# Exploring a minibinder against an aminoglycoside adenylyltransferase

The target is a protein from Pontibacillus yanchengensis annotated as an aminoglycoside adenylyltransferase, though the chain shown may be only one domain of it.

Target sequence: MVRLERFTQQDFDLLLSWVESKTFMHQWTGNYFTYPLTREQLEGYIEGANEPGATKYIYKAVEENTGHTIGHISITKIDWNNQSGRIGRVLIGDKRFLGKGIGKEMVHKATAIAFDILQLHRVSLGVFDFNISAFHTYEKVGYQKEGLLREARKFGDEYWSLIEMSILRREWETSYKTKGRE

Starting 64-residue minibinder: MTVEEYVEEFAKRAGEELTEREKERVAFNYQQGDALDENGDFFKTEEEEIEYFVKSWKEILKRR

The predicted pose of the binder on its target:
Amino acid sequence: MVRLERFTQQDFDLLLSWVESKTFMHQWTGNYFTYPLTREQLEGYIEGANEPGATKYIYKAVEENTGHTIGHISITKIDWNNQSGRIGRVLIGDKRFLGKGIGKEMVHKATAIAFDILQLHRVSLGVFDFNISAFHTYEKVGYQKEGLLREARKFGDEYWSLIEMSILRREWETSYKTKGRE
Amino acid sequence: MTVEEYVEEFAKRAGEELTEREKERVAFNYQQGDALDENGDFFKTEEEEIEYFVKSWKEILKRR
């Protein structure tokens, strides 16, 4: 069982320790950060987050039996006028929890915050087309593929394609709200 | 298994030498996924998981 707690400066060192390479970071967040990841970059990342009316809410995932922080997830690009937002920066950091449904649980709980607490209408996310396991995780939570942004992200001399996915509040409420806990 | 061991077994099952970039993608897929198939079911063993994703990976390569 995982709970989401606000990500703060006390969590920086652990997150830094999980980001092991430039390629890992790009696969995780594209070019949002510049490798190597630094505390200064994370200070900017959390600025204005998690406040009433914020456009970003940033969380750590905490394993309930141990109290250990094991992952990271955010709700970003919140558009209050259109009641939409985006799940991003999903990371399973603690390798002891691989293959245990932790990614699904983290995404399900972030989606619950977006719909049930922030009262959004639509939540979206992107996943690189080669990240098949993550795509299955998002489908299990209730996200549906909307399209492929062909070669939309540059890394070195390569261009990577991004699958766009979304879920609507009515789909959440009728079909998926309780499934991530089962 | 470690991430490094997983990548090595993946390459063996694929029957191919992986480029460094391919190894990085396989590693990330293992670390950042839940070991779920297309129906949202857990694989019973890591061998089944690797075989599944090797097949998917080969299908993606055919599309290039």

The target's site includes a helical patch around Phe24, Gln27 and Trp28, a glycine-rich stretch from Leu98 to Lys104, a loop and helix spanning Asp129 to Lys140, and strands bearing Phe155, Glu158 and Trp160. The binder met it with its second and third helices and the loop between them.

All structures here were predicted, and every binding outcome was calculated from those models rather than measured. Each mutant was built from, and compared with, the current lead, initially the starting design.

## N29L, Y30R, Q32A and N39F

This mutant was strongly disfavored by the calculation and could not be placed reliably on the target. Binder Asn29 had hydrogen-bonded to the backbone of target Ile132 and Ser133, and binder Gln32 to that of target Ile92. Leucine and alanine side chains cannot make such bonds, a plausible cost. Binder Tyr30 had only grazed the target, and Asn39 had no stable contact. The starting design was kept.

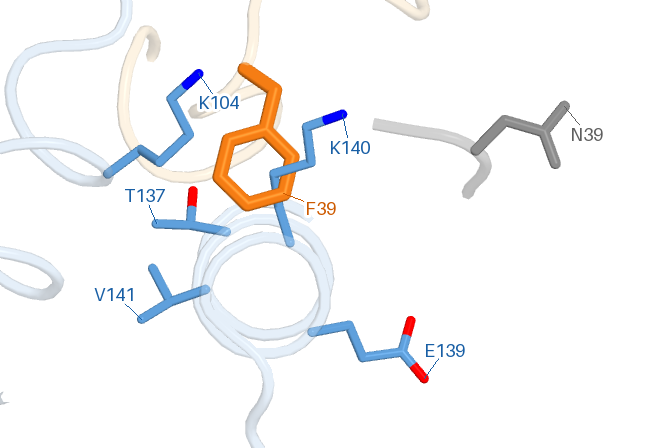
N39F laid onto the earlier pose near target Lys104, Glu139 and Lys140, with the old side chain gray, the new one orange and target residues blue. Here and below, any dashes link polar atoms that lie close in one sampled model; a bond that most other predictions lack is treated as absent in the text.

## F28Y and S56H

The modelled interface improved. Binder Tyr28 kept phenylalanine's contacts with target Phe24, Gln27, Trp28 and Asn131, and added hydrogen bonds to the backbone of Gln27 and Trp28. Tyrosine suits an aromatic patch with backbone groups within reach of its hydroxyl. On the third helix, binder His56 rested against target Ile132, which serine had hardly reached. Either change could have helped, and both entered the current lead.

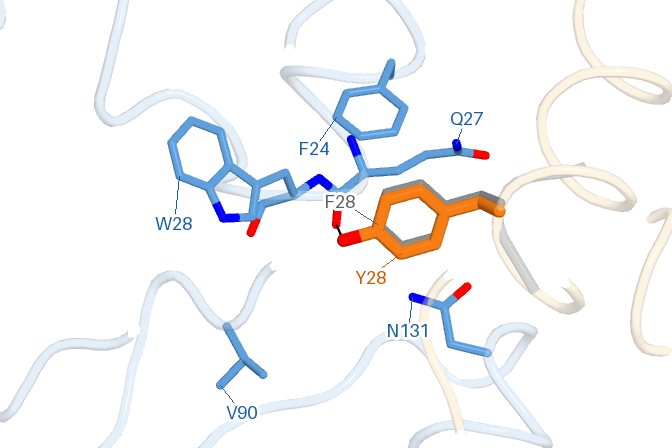
F28Y beside target Phe24, Gln27, Trp28 and Asn131.

## R21M, A35P and L36I

These changes gave a better predicted binder. Binder Met21 stayed against target Phe155 but gave up arginine's salt bridges to Asp157 and Glu158, suggesting that nonpolar contact was enough there. In the binder's loop, Pro35 made fuller contact with target Gly99 than alanine had and may have stiffened the backbone. Binder Ile36 kept leucine's contacts with target His136 and Lys140. All three were carried forward.

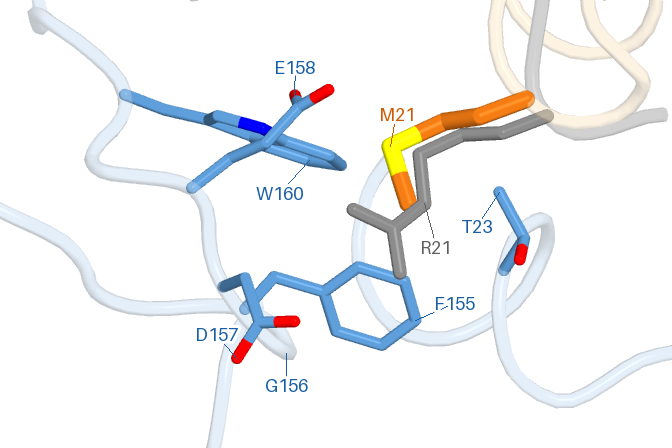
R21M near target Phe155, Asp157 and Glu158.

## R25A, F42Y and R64Y

Predicted binding was much weaker. Binder Ala25 touched target Phe130 and Trp160 but lacked arginine's bulk and its salt bridge to Glu158. Binder Tyr42 traded packing against target Gly101 and Lys104 for a backbone hydrogen bond to Gly101, while binder Tyr64 bonded to target Asp129 and Ser161.

Elsewhere, binder Tyr28 lost contact with target Trp28, and binder Glu22 came close to the like-charged target Glu158. These shifts may have outweighed the new bonds, and the changes were dropped.

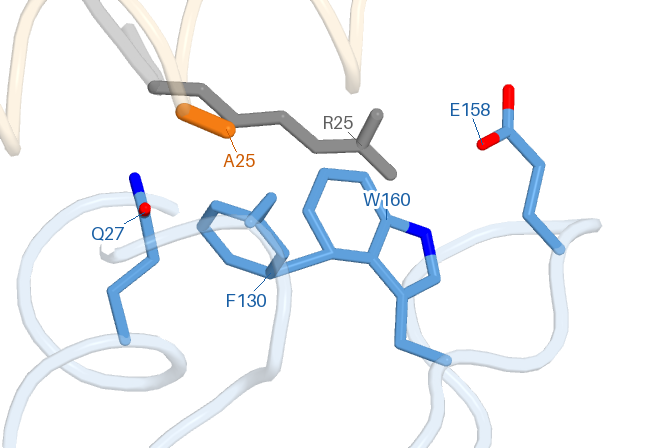
R25A among target Gln27, Phe130, Glu158 and Trp160.

## E24Q and G40W

The modelled interaction became far weaker, with no dependable bound structure. Binder Glu24 had hydrogen-bonded to target Ser21, a bond that neutral glutamine might make less strongly. Binder Gly40 had bonded through its backbone to target Lys140, and tryptophan could have crowded or reshaped that part of the loop. The two effects could not be separated, and neither change was kept.

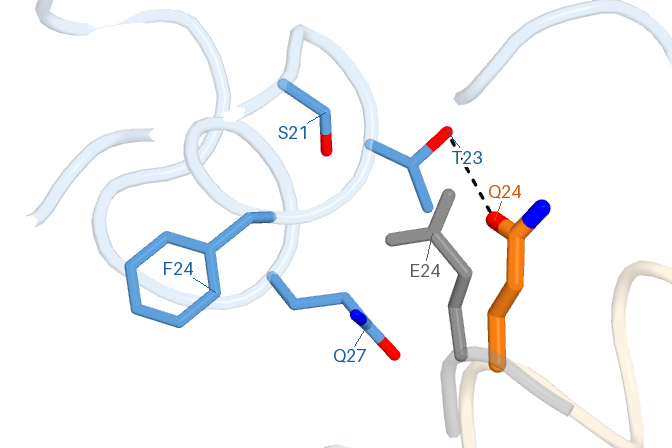
E24Q near target Ser21, Thr23, Phe24 and Gln27.

## E24F, N29S, Q32E and D37N

This was a much poorer predicted binder, again without a trustworthy placement. On the binder, Phe24 could not hydrogen-bond to target Ser21, and Ser29 may have been too short to reach the backbone of target Ile132 and Ser133. Glu32 lacked the hydrogen-bond donor that glutamine could offer the backbone of target Ile92. Binder Asp37 had been peripheral, so the other changes seem likelier causes. The current lead stood.

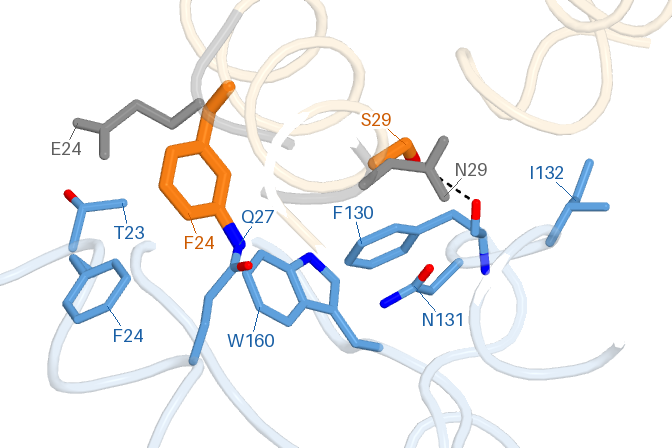
E24F and N29S near target Thr23, Phe24, Asn131 and Ile132.

## M21I and F53I

Predicted binding was essentially unchanged. Binder Ile21 met target Phe155 as methionine had, and binder Ile53 kept contact with target Ile132 while losing Ser133. Small gains around target Asp129 accompanied losses at Gly101 and Gly103. Both positions apparently tolerated another hydrophobic side chain, but the current lead was retained.

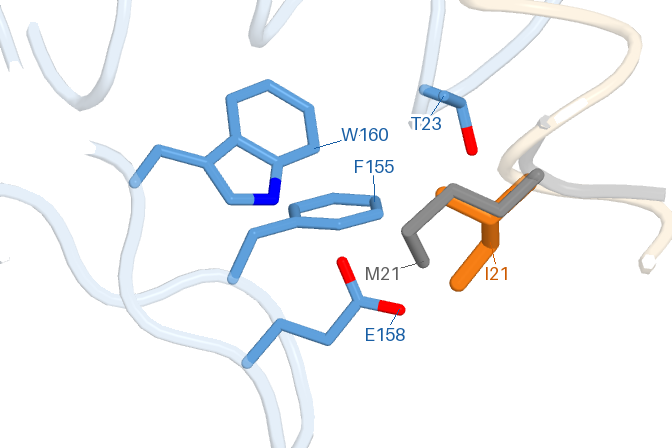
M21I near target Thr23, Phe155, Glu158 and Trp160.

## Q31Y, P35G and F53G

The calculation heavily disfavored this mutant, whose position on the target was left uncertain. The binder's glycines removed the side chains that had met target Gly99 (from Pro35) and Ile132 and Ser133 (from Phe53). Glycine also loosens loops and tends to destabilize helices, so the binder's shape may have suffered. Whether binder Tyr31 could replace glutamine against target Leu98 remained unknown, and the mutant was set aside.

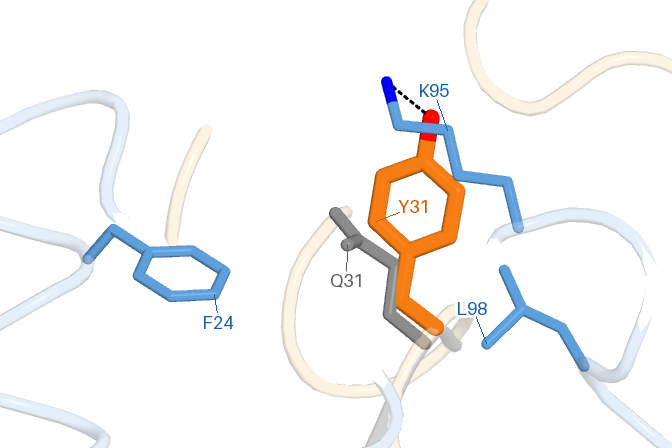
Q31Y near target Phe24, Lys95 and Leu98.

## I36L and E49R

The modelled interaction got stronger, although the contacts do not explain why. Restoring binder Leu36 preserved the same interactions with target His136 and Lys140, and binder position 49 had no persistent target contact as either glutamate or arginine. Elsewhere, binder Glu24 gained a hydrogen bond to the backbone of target Phe24, while binder Asp34 lost one to target Gly101. This mutant became the current lead.

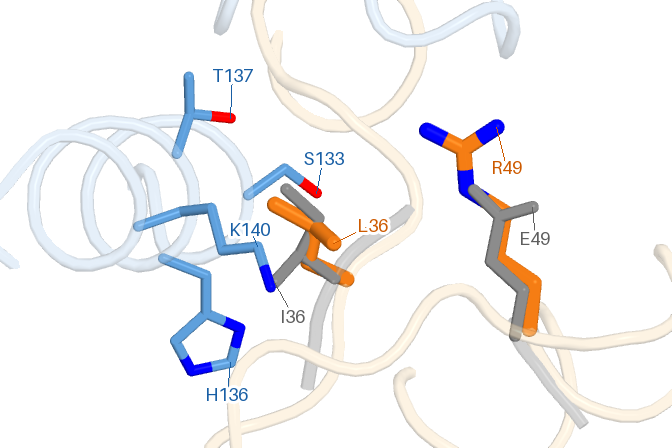
I36L and E49R with target Ser133, His136, Thr137 and Lys140.

## R25I, Q31E, F42Y and F53H

This combination was favored by the calculation. Binder Ile25 gave up the salt bridge to target Glu158 but lay against both Phe130 and Trp160, aromatic surfaces that it could plausibly cover better than alanine had. Binder Glu31 kept contact with target Leu98 and added a salt bridge to Lys95. Binder His53 replaced hydrophobic packing with a hydrogen bond to target Ser133, while binder Tyr42 only brushed target Gly101.

All four were carried forward. F42Y had also appeared in a much poorer predicted binder, showing how little a combined result says about any one change.

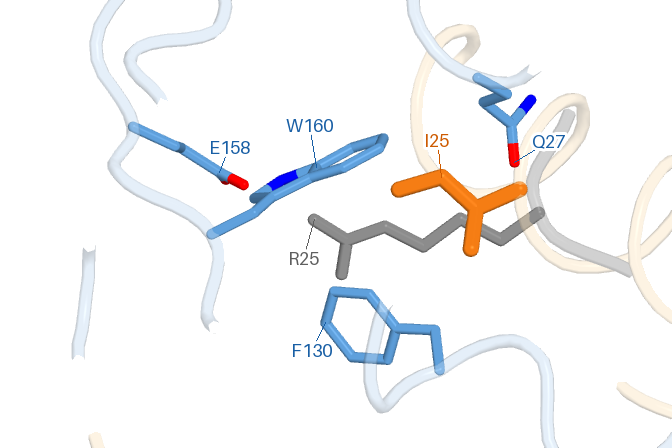
R25I among target Gln27, Phe130, Glu158 and Trp160.

## D34I and R64Y

The modelled interface deteriorated sharply, and no reliable complex emerged. Binder Asp34 had hydrogen-bonded to target Thr137 and to the backbone of Gly101 and Lys104. A carboxylate suits the backbone NH groups exposed near the start of a helix, and isoleucine cannot accept their bonds. That loss is a likely cause, but R64Y, which replaced a binder arginine touching target Phe130, had also been in an earlier disfavored mutant. Neither was adopted.

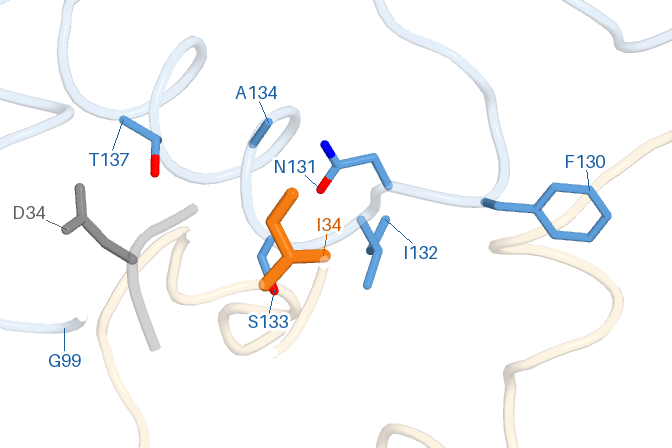
D34I laid onto the earlier pose near target Gly99, Ser133, Ala134 and Thr137.

## M21L, E31Q and G33L

Predicted binding weakened greatly. Binder Leu21 kept methionine's contacts and added target Thr23, while binder Gln31 lost the salt bridge to target Lys95. Binder Leu33 pressed against target Asn131, Ser133 and Ala134, where glycine had made little contact. Meanwhile, binder Tyr28 and Asn29 lost hydrogen bonds to the backbone of target Trp28 and Ile132, respectively, suggesting that the added bulk displaced them. The current lead was unchanged.

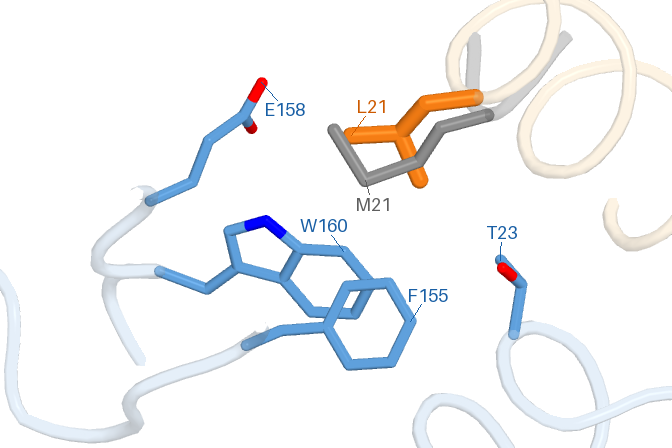
M21L near target Thr23, Phe155, Glu158 and Trp160.

## M21F, N29Q and R64N

The result was a far poorer predicted binder. Binder Gln29, a methylene longer than asparagine, bonded to the backbone of target Phe130 instead of Ile132 and Ser133, so length seems to matter as well as polarity. Binder Phe21 kept target Phe155 and exchanged Glu158 for Thr23 and Trp160. Binder Asn64 lost contact with target Phe130, as did binder Trp57. These changes were discarded.

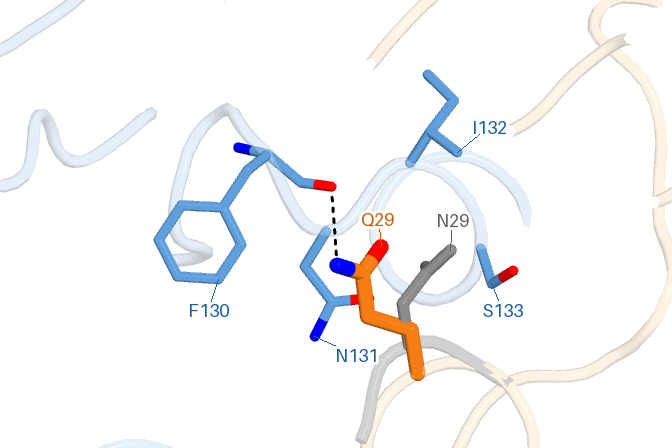
N29Q beside target Phe130, Asn131, Ile132 and Ser133.

## G33F, P35A, H56V and W57A

The calculation disfavored this mutant by a wide margin. Binder Phe33 reached target Val90, Ser133, Ala134, Thr137 and Tyr138, but binder Tyr28 again lost its hydrogen bond to target Trp28. Binder Ala35 and Ala57 fell away from target Gly99 and Phe130, respectively. Binder Val56 still touched target Ile132 but lacked histidine's bond to the Asp129 backbone. The new ring evidently did not offset these losses, and the current lead stayed.

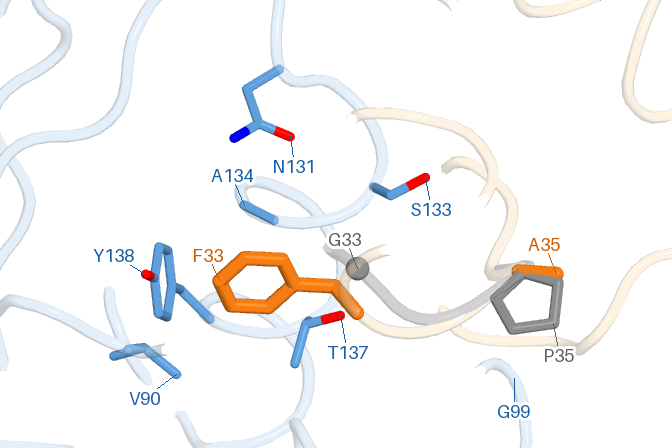
G33F and P35A near target Val90, Gly99, Ser133 and Tyr138.

## Q32K, Y52V, H56V and W57Y

The modelled interaction was much weaker, and the binder had no credible placement. Binder Lys32 replaced the glutamine bonded to target Ile92 and may have brought positive charge near target Lys95. The binder's valines removed the side-chain hydrogen bonds from Tyr52 to target His136 and from His56 to target Asp129. Binder Tyr57 offered target Phe130 a smaller ring than tryptophan. Any of these could have contributed, and none was kept.

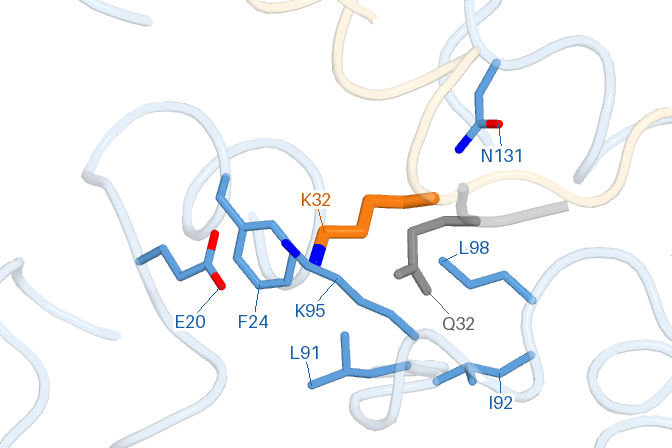
Q32K near target Leu91, Ile92, Lys95 and Leu98.

## M21S, I25R, P35A and H53M

Predicted binding fell steeply. Binder Arg25 regained its salt bridge to target Glu158, but binder Ser21 scarcely reached target Phe155, and binder Ala35 lost target Gly99. Binder Met53 exchanged the hydrogen bond to target Ser133 for contact with Ile132. Binder Tyr28 also lost its bond to target Trp28. The salt bridge apparently could not compensate, so the current lead remained.

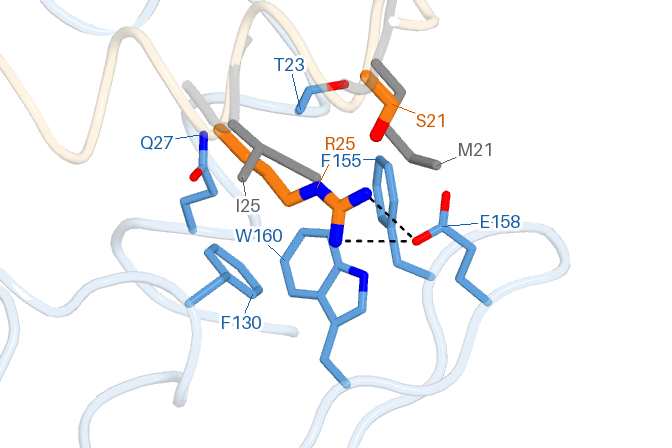
I25R and M21S near target Phe130, Phe155, Glu158 and Trp160.

## Y28F, G33Y and L36F

The modelled interface deteriorated markedly. Binder Phe28 kept its packing but lost the hydrogen bond to the backbone of target Trp28. Binder Tyr33 touched target Asn131, Ser133, Ala134 and Thr137 and bonded to Tyr138, while binder Phe36 shifted from target His136 and Lys140 to Lys104 and Thr137. Binder Asp34 and His53 lost their bonds to target Thr137 and Ser133, respectively, suggesting that the larger rings disturbed the fit. The mutant was dropped.

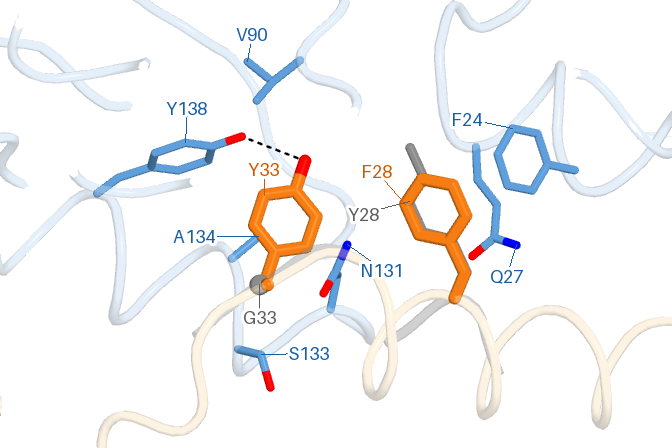
Y28F and G33Y near target Phe24, Gln27, Ser133 and Tyr138.

## The final design

The best design overall was the one produced by R25I, Q31E, F42Y and F53H, which also inherited R21M, F28Y, A35P, E49R and S56H. It was a far better predicted binder than the starting design, with a confidently modelled interface.

Final sequence: MTVEEYVEEFAKRAGEELTEMEKEIVAYNYEQGDPLDENGDYFKTEEERIEYHVKHWKEILKRR

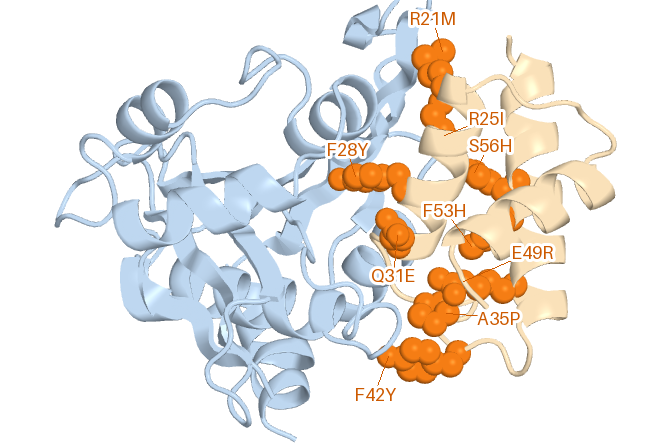
The whole final complex, with the target pale blue, the binder pale orange and side chains that differ from the start as orange spheres.

## What this target wants from a binder

The predictions favor polar side chains that reach the target's backbone: binder Asn29 at Ile132 and Ser133, Gln32 at Ile92, and Asp34 at Gly101 and Lys104. They also favor binder Tyr28, whose ring lies against target Phe24 and Trp28 with a hydroxyl available for bonding.

Around these, the models favor nonpolar cover from binder methionine or isoleucine at 21 against target Phe155, Ile25 and Trp57 against Phe130, Pro35 against Gly99, and Leu36 against His136 and Lys140. Favored polar pairings join binder Glu24 to target Ser21, Glu31 to Lys95, Tyr52 to His136, His53 to Ser133 and His56 to Asp129.

The predictions argue against replacing binder Asn29, Gln32 or Asp34, or cutting interface side chains down to alanine or glycine. They also discourage bulk at binder Gly33, where every larger residue tried gained contacts within a much poorer predicted binder. Because the changes came in groups, each of these preferences remains an inference.